Interviewer: The binder covers a mostly helical patch, edged by loops, on pathogenesis-related protein 1 from Asparagus officinalis.

The target sequence is: MSSGSWSHEVAVNVAAGRMFKAAMLDWHNLGPKIVPDFIAGGSVVSGDGSVGTIREIKINNPAIPFSYVKERLDFVDHDKFEVKQTLVEGGGLGKMFECATTHFKFEPSSNGGCLVKVTASYKILPGVADESAKAKEGITNHMKATEAYLLANPTAYV

The starting minibinder, 82 residues long, is: SDDEEAEAEDAALYKALLEVLQSPDKGGKLTALLDKRGAEDDEDAEEIAELKEMYASGEISAMTLFVKALDVLNEQNQRRRQ

This is the structural model for those sequences.
């Protein structure tokens, strides 16, 4: 068993509030729409969007060794554009991770965009390779796909 | 107004880029989009050529090419607004 953590940042040219709503709060609806090759679907499993809500993202990518992830919202701040989520089912839980938590914060930039700051904390099961580079790449792809959508649709998530 | 027209042209460009994400030939369509947009100076032309070579050689994926193409277009549009 080994504990690990990493930080990752993605700069985008879209306001923090729009990115927060699209990339975090509504991703279970937006993801299947804009990246169907990677996201097969999404839903709210339980809750109303507040702390304690569990959401499911169904994976449509044969390179990924699991077909879904369910995460619980542990913290949501709509004014600071901040969320914390914990893996509760799927996504390698019990096979790769004993536990895994992510923290996202969307910090406004002076140019009107934002800096997406991500921290991950986890415990990896024995014999499992560290996949942090792939996780960071996935987060970059997620944020940049969302950015492209919002730039293409300037009135969305305002 | 000129600002509203520029924003609409930028949105149309980003819509074309977004449509590539749902295409079975992402890399080919991204390459074509970069060629059509063109380079604004020698540094842009060199960066675009390098991205195309990296994709053609298999060094980067179509999704990585998408991310980098989006960054190039964002930088070009930012310079035009200055």
């Amino acid at each position: 068993m080994s504990s690990g953590s990493w930080s990752h940042e993605v700069a985008v040219n879209v306001a923090a509030g729009r990115m927060f709503k699209a990339a975090m709060l509504d991703w279970h609806n937006l993801g299947p729409k804009i990246v169907p090759d990677f996201i097969a679907g999404g839903s709210v499993v339980s809750g109303d969007g507040s702390v304690g809500t569990i959401r499911e993202i169904k994976i449509n990518n044969p390179a990924i060794p699991f077909s879904y992830v369910k995460e619980r919202l542990d913290f949501v701040d709509h004014d600071k554009f901040e969320v914390k989520q914990t893996l509760v089912e799927g996504g390698g839980l019990g096979k790769m991770f004993e536990c895994a938590t992510t923290h996202f914060k969307f910090e406004p930039s002076s140019n009107g965009g934002c800096l997406v700051k991500v921290t991950a904390s986890y415990k990896i099961l024995p014999g499992v390779a560290d996949e942090s580079a792939k996780a960071k790449e996935g987060i970059t792809n997620h944020m940049k796909a969302t950015e492209a959508y919002l730039l293409a649709n300037p009135t969305a998530y305002v | 107004s000129d600002d509203e027209e520029a924003e609409a042209e930028d949105a149309a460009l980003y819509k074309a880029l977004l449509e590539v994400l749902q295409s079975p030939d992402k890399g080919g369509k991204l390459t074509a989009l970069l060629d059509k947009r063109g380079a604004e100076d020698d540094e842009d032309a060199e960066e675009i050529a390098e991205l195309k070579e990296m994709y053609a050689s298999g060094e980067i994926s179509a999704m990585t090419l998408f991310v980098k193409a989006l960054d190039v277009l964002n930088e070009q549009n930012q310079r035009r607004r200055q």

How do they meet?

Designer: All structures and binding effects here come from computation, not experiment. The binder's first and fourth helices cover nonpolar target residues such as Ile34, Phe38, Ala145, Ala148, Leu151 and Ala152. Around these, binder Lys26 and Asp71 form salt bridges with target Asp37 and Lys144, respectively. Each mutant is compared with the incumbent, the best design so far.

Interviewer: What does Y14V do in the first helix?

Designer: Predicted affinity falls sharply. Binder Tyr14 rests against target Leu151 and Ala152, and valine keeps both while adding Ala148. The contacts alone don't explain the loss, but a small, branched side chain may cover this surface less well than tyrosine.

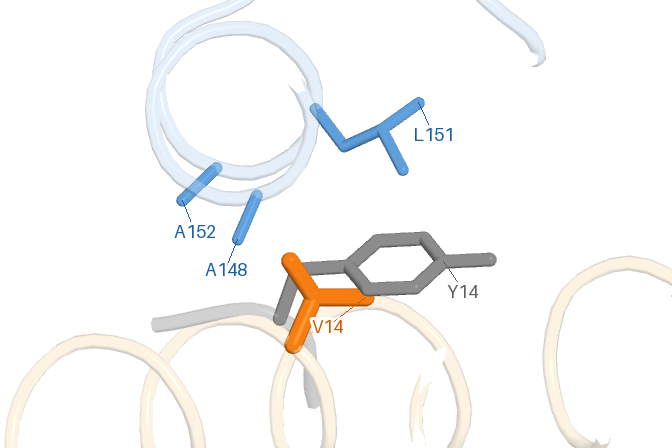
Y14V, with the old side chain gray, the new one orange, and target Ala148, Leu151 and Ala152 blue. In every panel, a dashed line is a polar contact in that particular model; the text counts only contacts that most of the models share.

Interviewer: And N74V, in the fourth helix?

Designer: Predicted affinity holds about level. Binder Asn74 hydrogen-bonds to target Glu147, whereas valine only grazes target Asn13. That bond may be worth little against competing water, or small packing shifts elsewhere may compensate. The starting design remains the incumbent.

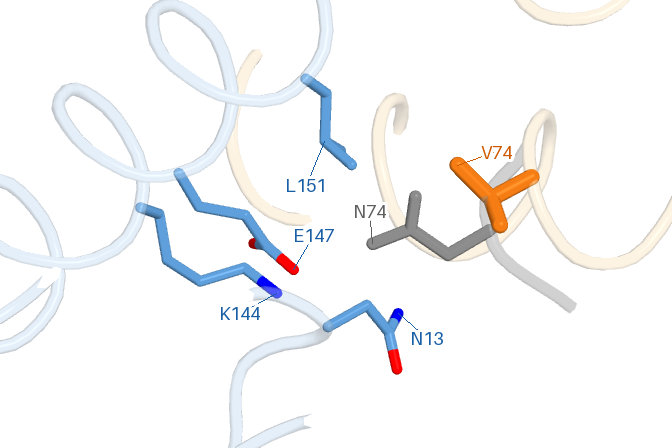
N74V beside target Asn13, Lys144, Glu147 and Leu151.

Interviewer: How does A11E/G38L fare?

Designer: It is expected to help slightly, and becomes the incumbent. Binder Glu11 lies against target Pro154, as alanine does, while position 38 in the second helix has no lasting target contact either way. Replacing glycine could steady that helix, but this mutant cannot separate the two changes.

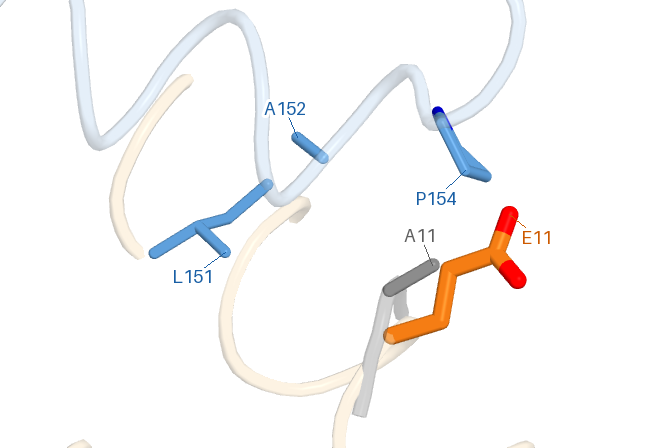
A11E near target Leu151, Ala152 and Pro154.

Interviewer: What about L70Y in the fourth helix?

Designer: It is expected to hurt badly. Binder Leu70 sits against target Lys144, Glu147 and Ala148. Tyrosine keeps those neighbours and adds a hydrogen bond to Glu147, but binder Glu11 leaves target Pro154, and binder Lys15 loses its bond to the backbone of target Ala152. The larger ring may be nudging the binder out of place, costing more than the new bond returns.

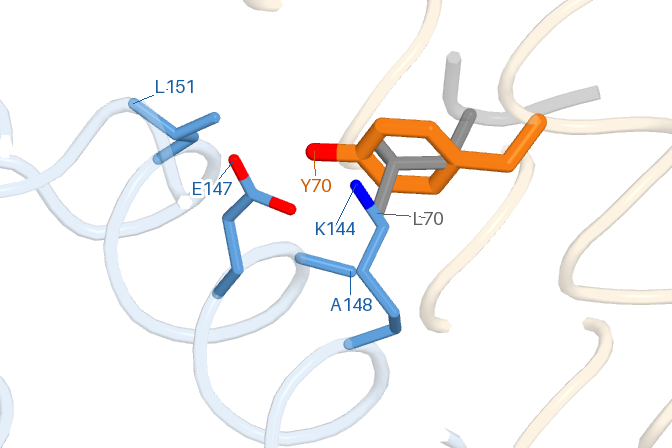
L70Y with target Lys144, Glu147, Ala148 and Leu151.

Interviewer: And K29R, in the second helix?

Designer: Predicted affinity hardly moves, so the incumbent stays. The change preserves the positive charge, and neither side chain engages the target steadily.

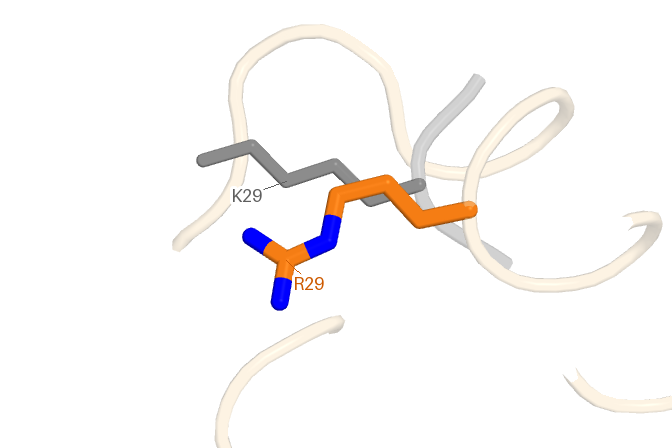
K29R, with no target residue near enough to show.

Interviewer: What happens with N74T?

Designer: It is expected to make little difference, and isn't kept. Threonine gives up the hydrogen bond from binder Asn74 to target Glu147 and only brushes target Asn13. As with valine, the bond appears dispensable.

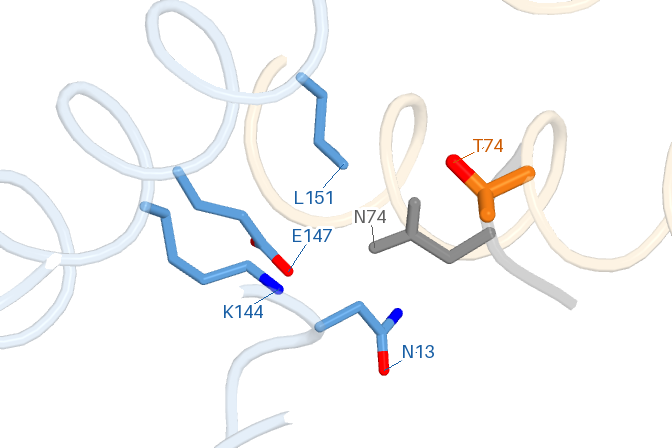
N74T alongside target Asn13, Lys144, Glu147 and Leu151.

Interviewer: What of S23D, in the loop after the first helix?

Designer: Predicted affinity falls. Binder Ser23 lightly touches target Asp37, while aspartate makes no lasting contact, and binder Leu21 comes away from target Ala145. Repulsion between the two aspartates is a plausible cause, especially so near the salt bridge made by binder Lys26.

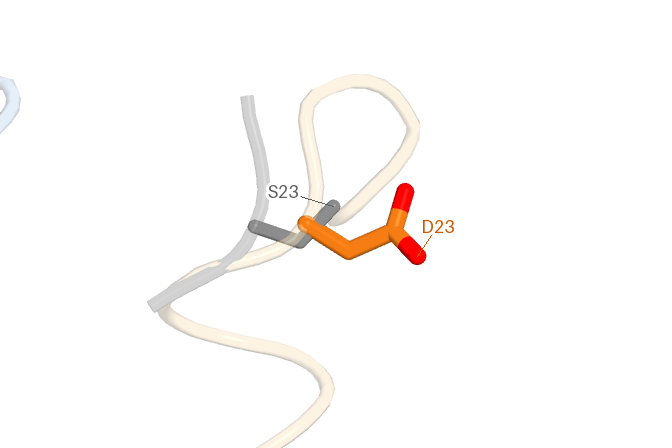
S23D, with no target residue within drawing distance.

Interviewer: Suppose the mutant is N74V/E75K?

Designer: Predicted affinity is essentially unchanged, and the incumbent stands. Binder Val74 loses asparagine's contacts with target Asn13 and Glu147. Neighbouring position 75 stays clear of the target with either charge, so the reversal creates no steady salt bridge.

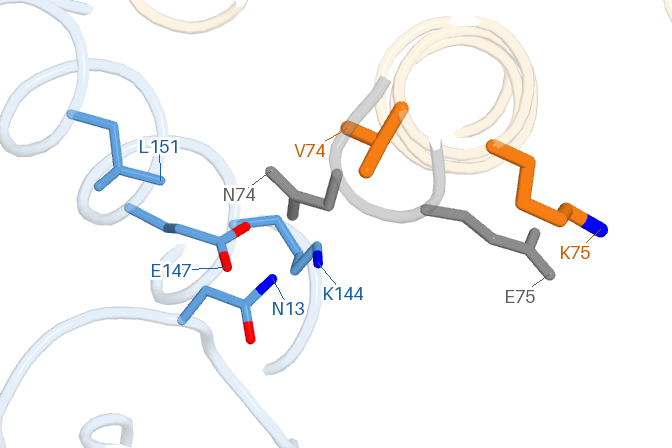
N74V/E75K with target Asn13, Lys144, Glu147 and Leu151.

Interviewer: How about L73F, also in the fourth helix?

Designer: Predicted affinity rises, making this the incumbent. Neither leucine nor phenylalanine touches the target steadily, so the contacts offer no explanation. The ring might improve the binder's own packing and support the helices that do touch, though that is an inference.

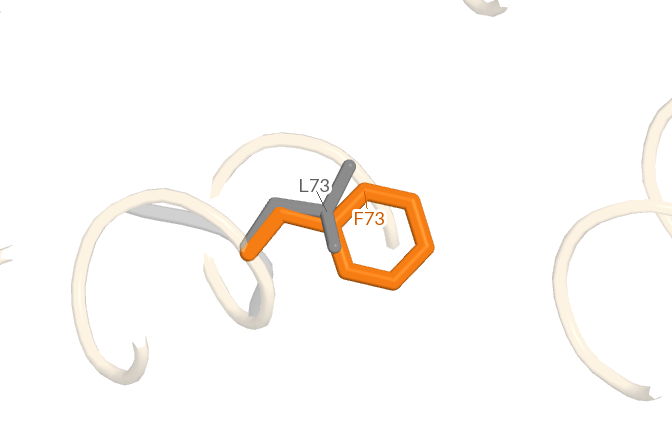
L73F, with no target residue close enough to appear.

Interviewer: What does E11A/Y14A/F73L/N77S do?

Designer: It is expected to hurt. Binder Ala11 only skims target Pro154, where glutamate sits closer, and binder Ala14 still meets target Leu151 and Ala152, but with much less side chain. Binder Leu73 and Ser77 pick up glancing contacts with target Leu151 and Asn13, respectively. Losing the two aromatic rings is a likely cause, given the single changes at those positions, but the blame can't be divided here.

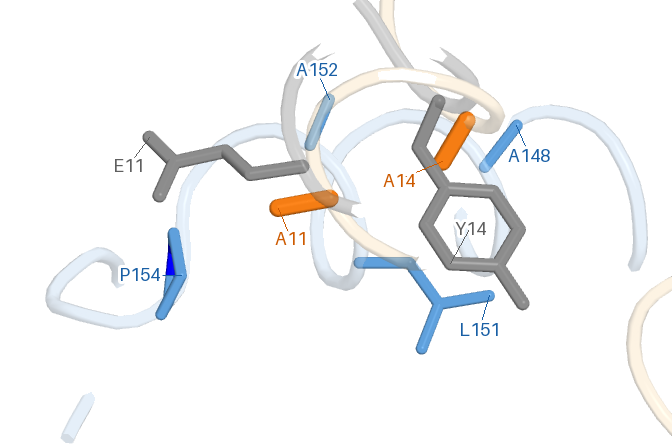
E11A/Y14A near target Ala148, Leu151, Ala152 and Pro154.

Interviewer: And L30V, in the second helix?

Designer: Predicted affinity stays about the same, so it isn't adopted. Neither residue holds a target contact. Elsewhere, binder Gln78 gains a hydrogen bond to target Asn13 while binder Leu18 and Leu70 lose some packing, with no clear net effect.

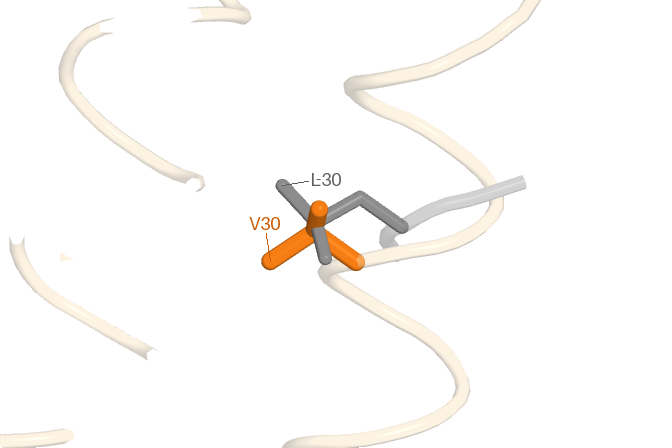
L30V, without any target residue near enough to draw.

Interviewer: What comes of A6L/L30V/N74I/E75R?

Designer: Predicted affinity rises slightly, and all four changes enter the incumbent. Binder Ile74 trades the hydrogen bond to target Glu147 for packing against target Asn13 and Leu151, the latter a natural partner for a nonpolar side chain. Binder Gln78 again bonds to target Asn13, while binder positions 6, 30 and 75 stay off the interface. Isoleucine makes the visible difference in contacts, but that doesn't establish it as the source of the gain.

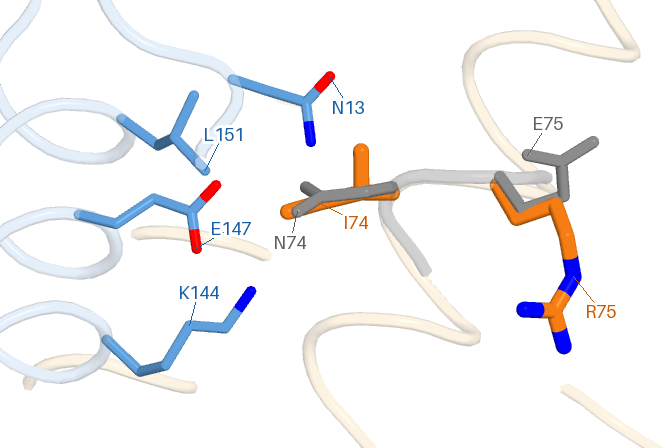
N74I/E75R beside target Asn13, Lys144, Glu147 and Leu151.

Interviewer: How does L6E/V30L/A32E/I74L compare?

Designer: Predicted affinity falls steeply. Binder Leu74 lacks isoleucine's contacts with target Asn13 and Leu151, and binder positions 6, 30 and 32 have no steady contact before or after. The pose also shifts, taking binder Leu21 off target Val35 and binder Phe66 off target Ala148. Leucine's shape or the extra negative charge on an already acidic binder could contribute, but neither is isolated.

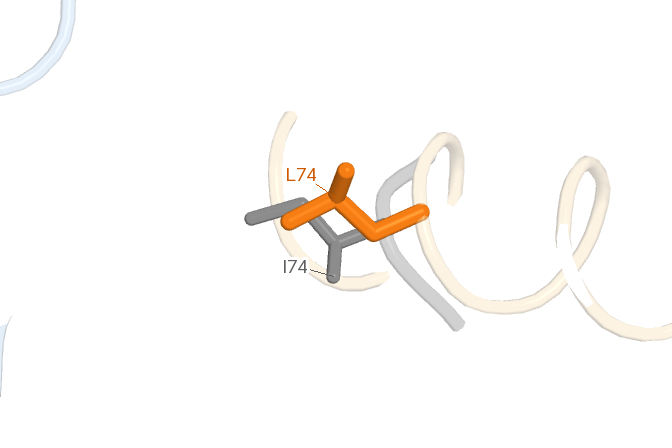
I74L, with the old binder overlaid on the new pose and no target residue close enough to draw.

Interviewer: And I74V alone?

Designer: It is expected to be about neutral, and isoleucine stays. Binder Val74 keeps target Asn13 but no longer reaches Leu151, while binder Leu70 regains target Glu147. So isoleucine's extra reach seems to count for little.

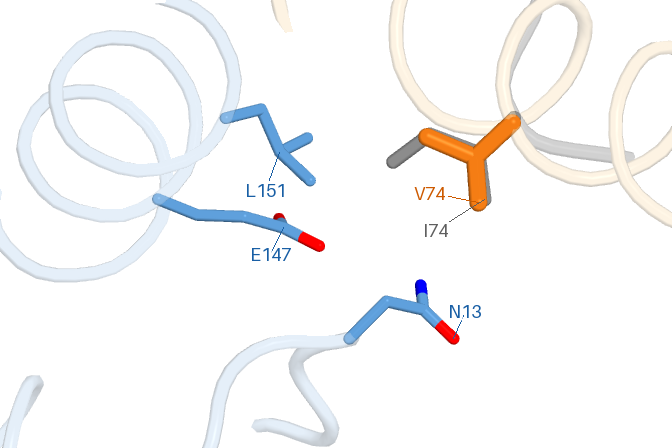
I74V with target Asn13, Glu147 and Leu151.

Interviewer: What about L6A/E40V?

Designer: Predicted affinity barely shifts, leaving the incumbent in place. These positions, in the binder's first and second helices, have no lasting target contact in either form. This suggests that binder Leu6 is not essential.

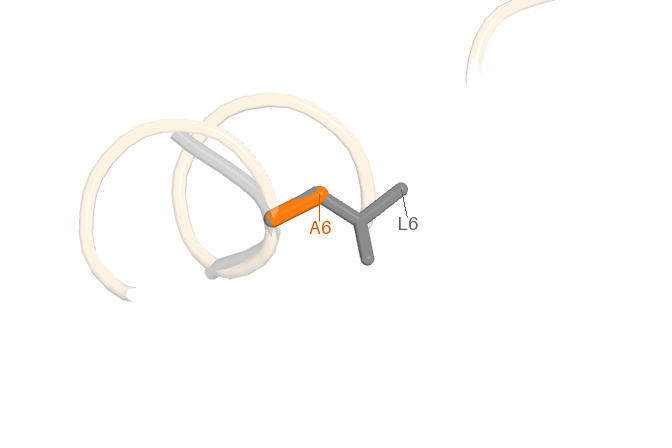
L6A, with no target residue in drawing range.

Interviewer: What is the effect of Y14F/M63S?

Designer: It is expected to hurt a great deal. Binder Phe14 retains tyrosine's contacts with target Leu151 and Ala152. In the fourth helix, binder Met63 nestles against target Phe38 and Asn141, which serine scarcely reaches. Methionine's long, flexible side chain suits an aromatic neighbour, so its removal is a reasonable suspect, although the missing tyrosine hydroxyl may matter too.

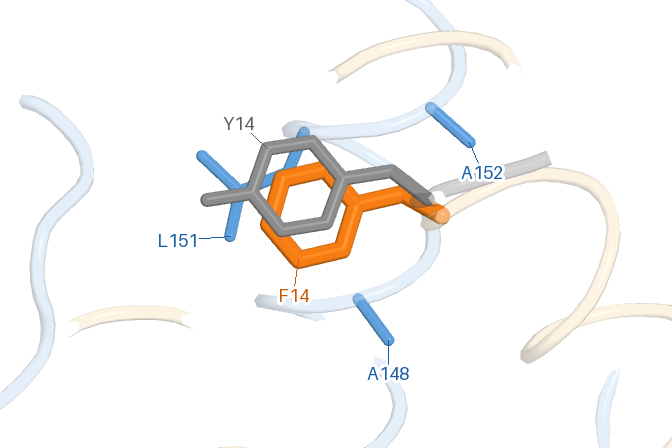
Y14F near target Ala148, Leu151 and Ala152.

Interviewer: And L6A/P24G/L38G/I74V?

Designer: Predicted affinity is much the same, and the incumbent is retained. Binder loop position 24 grazes target Asp37 as either proline or glycine, binder positions 6 and 38 remain out of contact, and binder Val74 keeps target Asn13 while losing Leu151. With glycine restored at no apparent cost, the case for binder Leu38 looks weak, though the changes could offset one another.

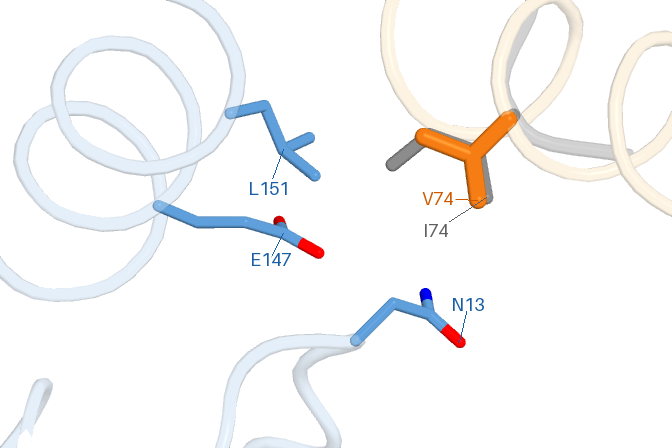
I74V alongside target Asn13, Glu147 and Leu151.

Interviewer: Which design comes out best overall?

Designer: The one carrying A6L/A11E/L30V/G38L/L73F/N74I/E75R. Its predicted affinity is far above that of the start, and its interface is modelled with confidence. Of these changes, only L73F shows a predicted benefit on its own.

Its sequence is: SDDEELEAEDEALYKALLEVLQSPDKGGKVTALLDKRLAEDDEDAEEIAELKEMYASGEISAMTLFVKALDVFIRQNQRRRQ

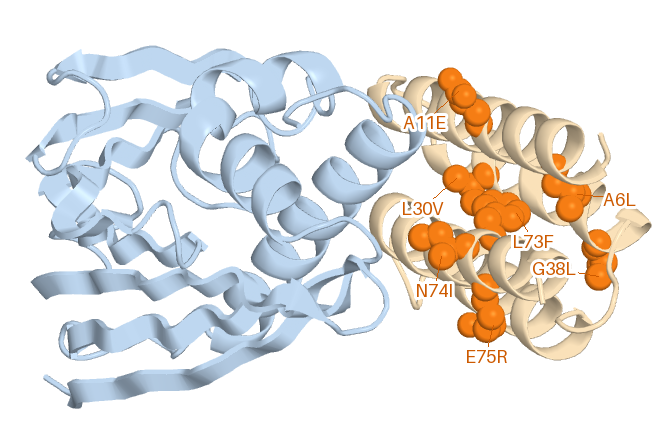
The whole complex, with the target pale blue, the binder pale orange, and side chains that differ from the start as orange spheres.

Interviewer: So what does this target want from a binder?

Designer: The predictions favor two helices presenting a nonpolar face. On the binder's first helix, Tyr14 covers target Leu151 and Ala152, while binder Leu18 and Leu21 cover target Ile34, Val35, Ala145 and Tyr149. On the fourth, binder Met63 meets target Phe38, binder Phe66 and Leu70 meet target Ala148, and binder Val67 lies against target Asn141 and Lys144. The mutants argue most directly for keeping tyrosine at 14 and a medium-sized aliphatic side chain at 70, and less directly for a long nonpolar one at 63. Phenylalanine is favored at 73 despite making no steady contact.

Polar pairs border this face: binder Lys26 with target Asp37, binder Asp71 with target Lys144, binder Thr64 with target Glu137, and binder Gln78 with target Asn13. Binder Lys15 and Gln22 bond to the target's backbone. None of these binder residues is varied, so their individual worth is unknown. Binder position 74 is fairly tolerant, accepting asparagine, threonine, valine or isoleucine, with leucine in doubt.

The predictions disfavor shrinking binder Tyr14, putting tyrosine at 70, or placing aspartate at 23 near target Asp37, and they suggest caution about shortening binder Met63. Overall, they favor preserving the fit of the nonpolar face over adding a hydrogen bond that disturbs it.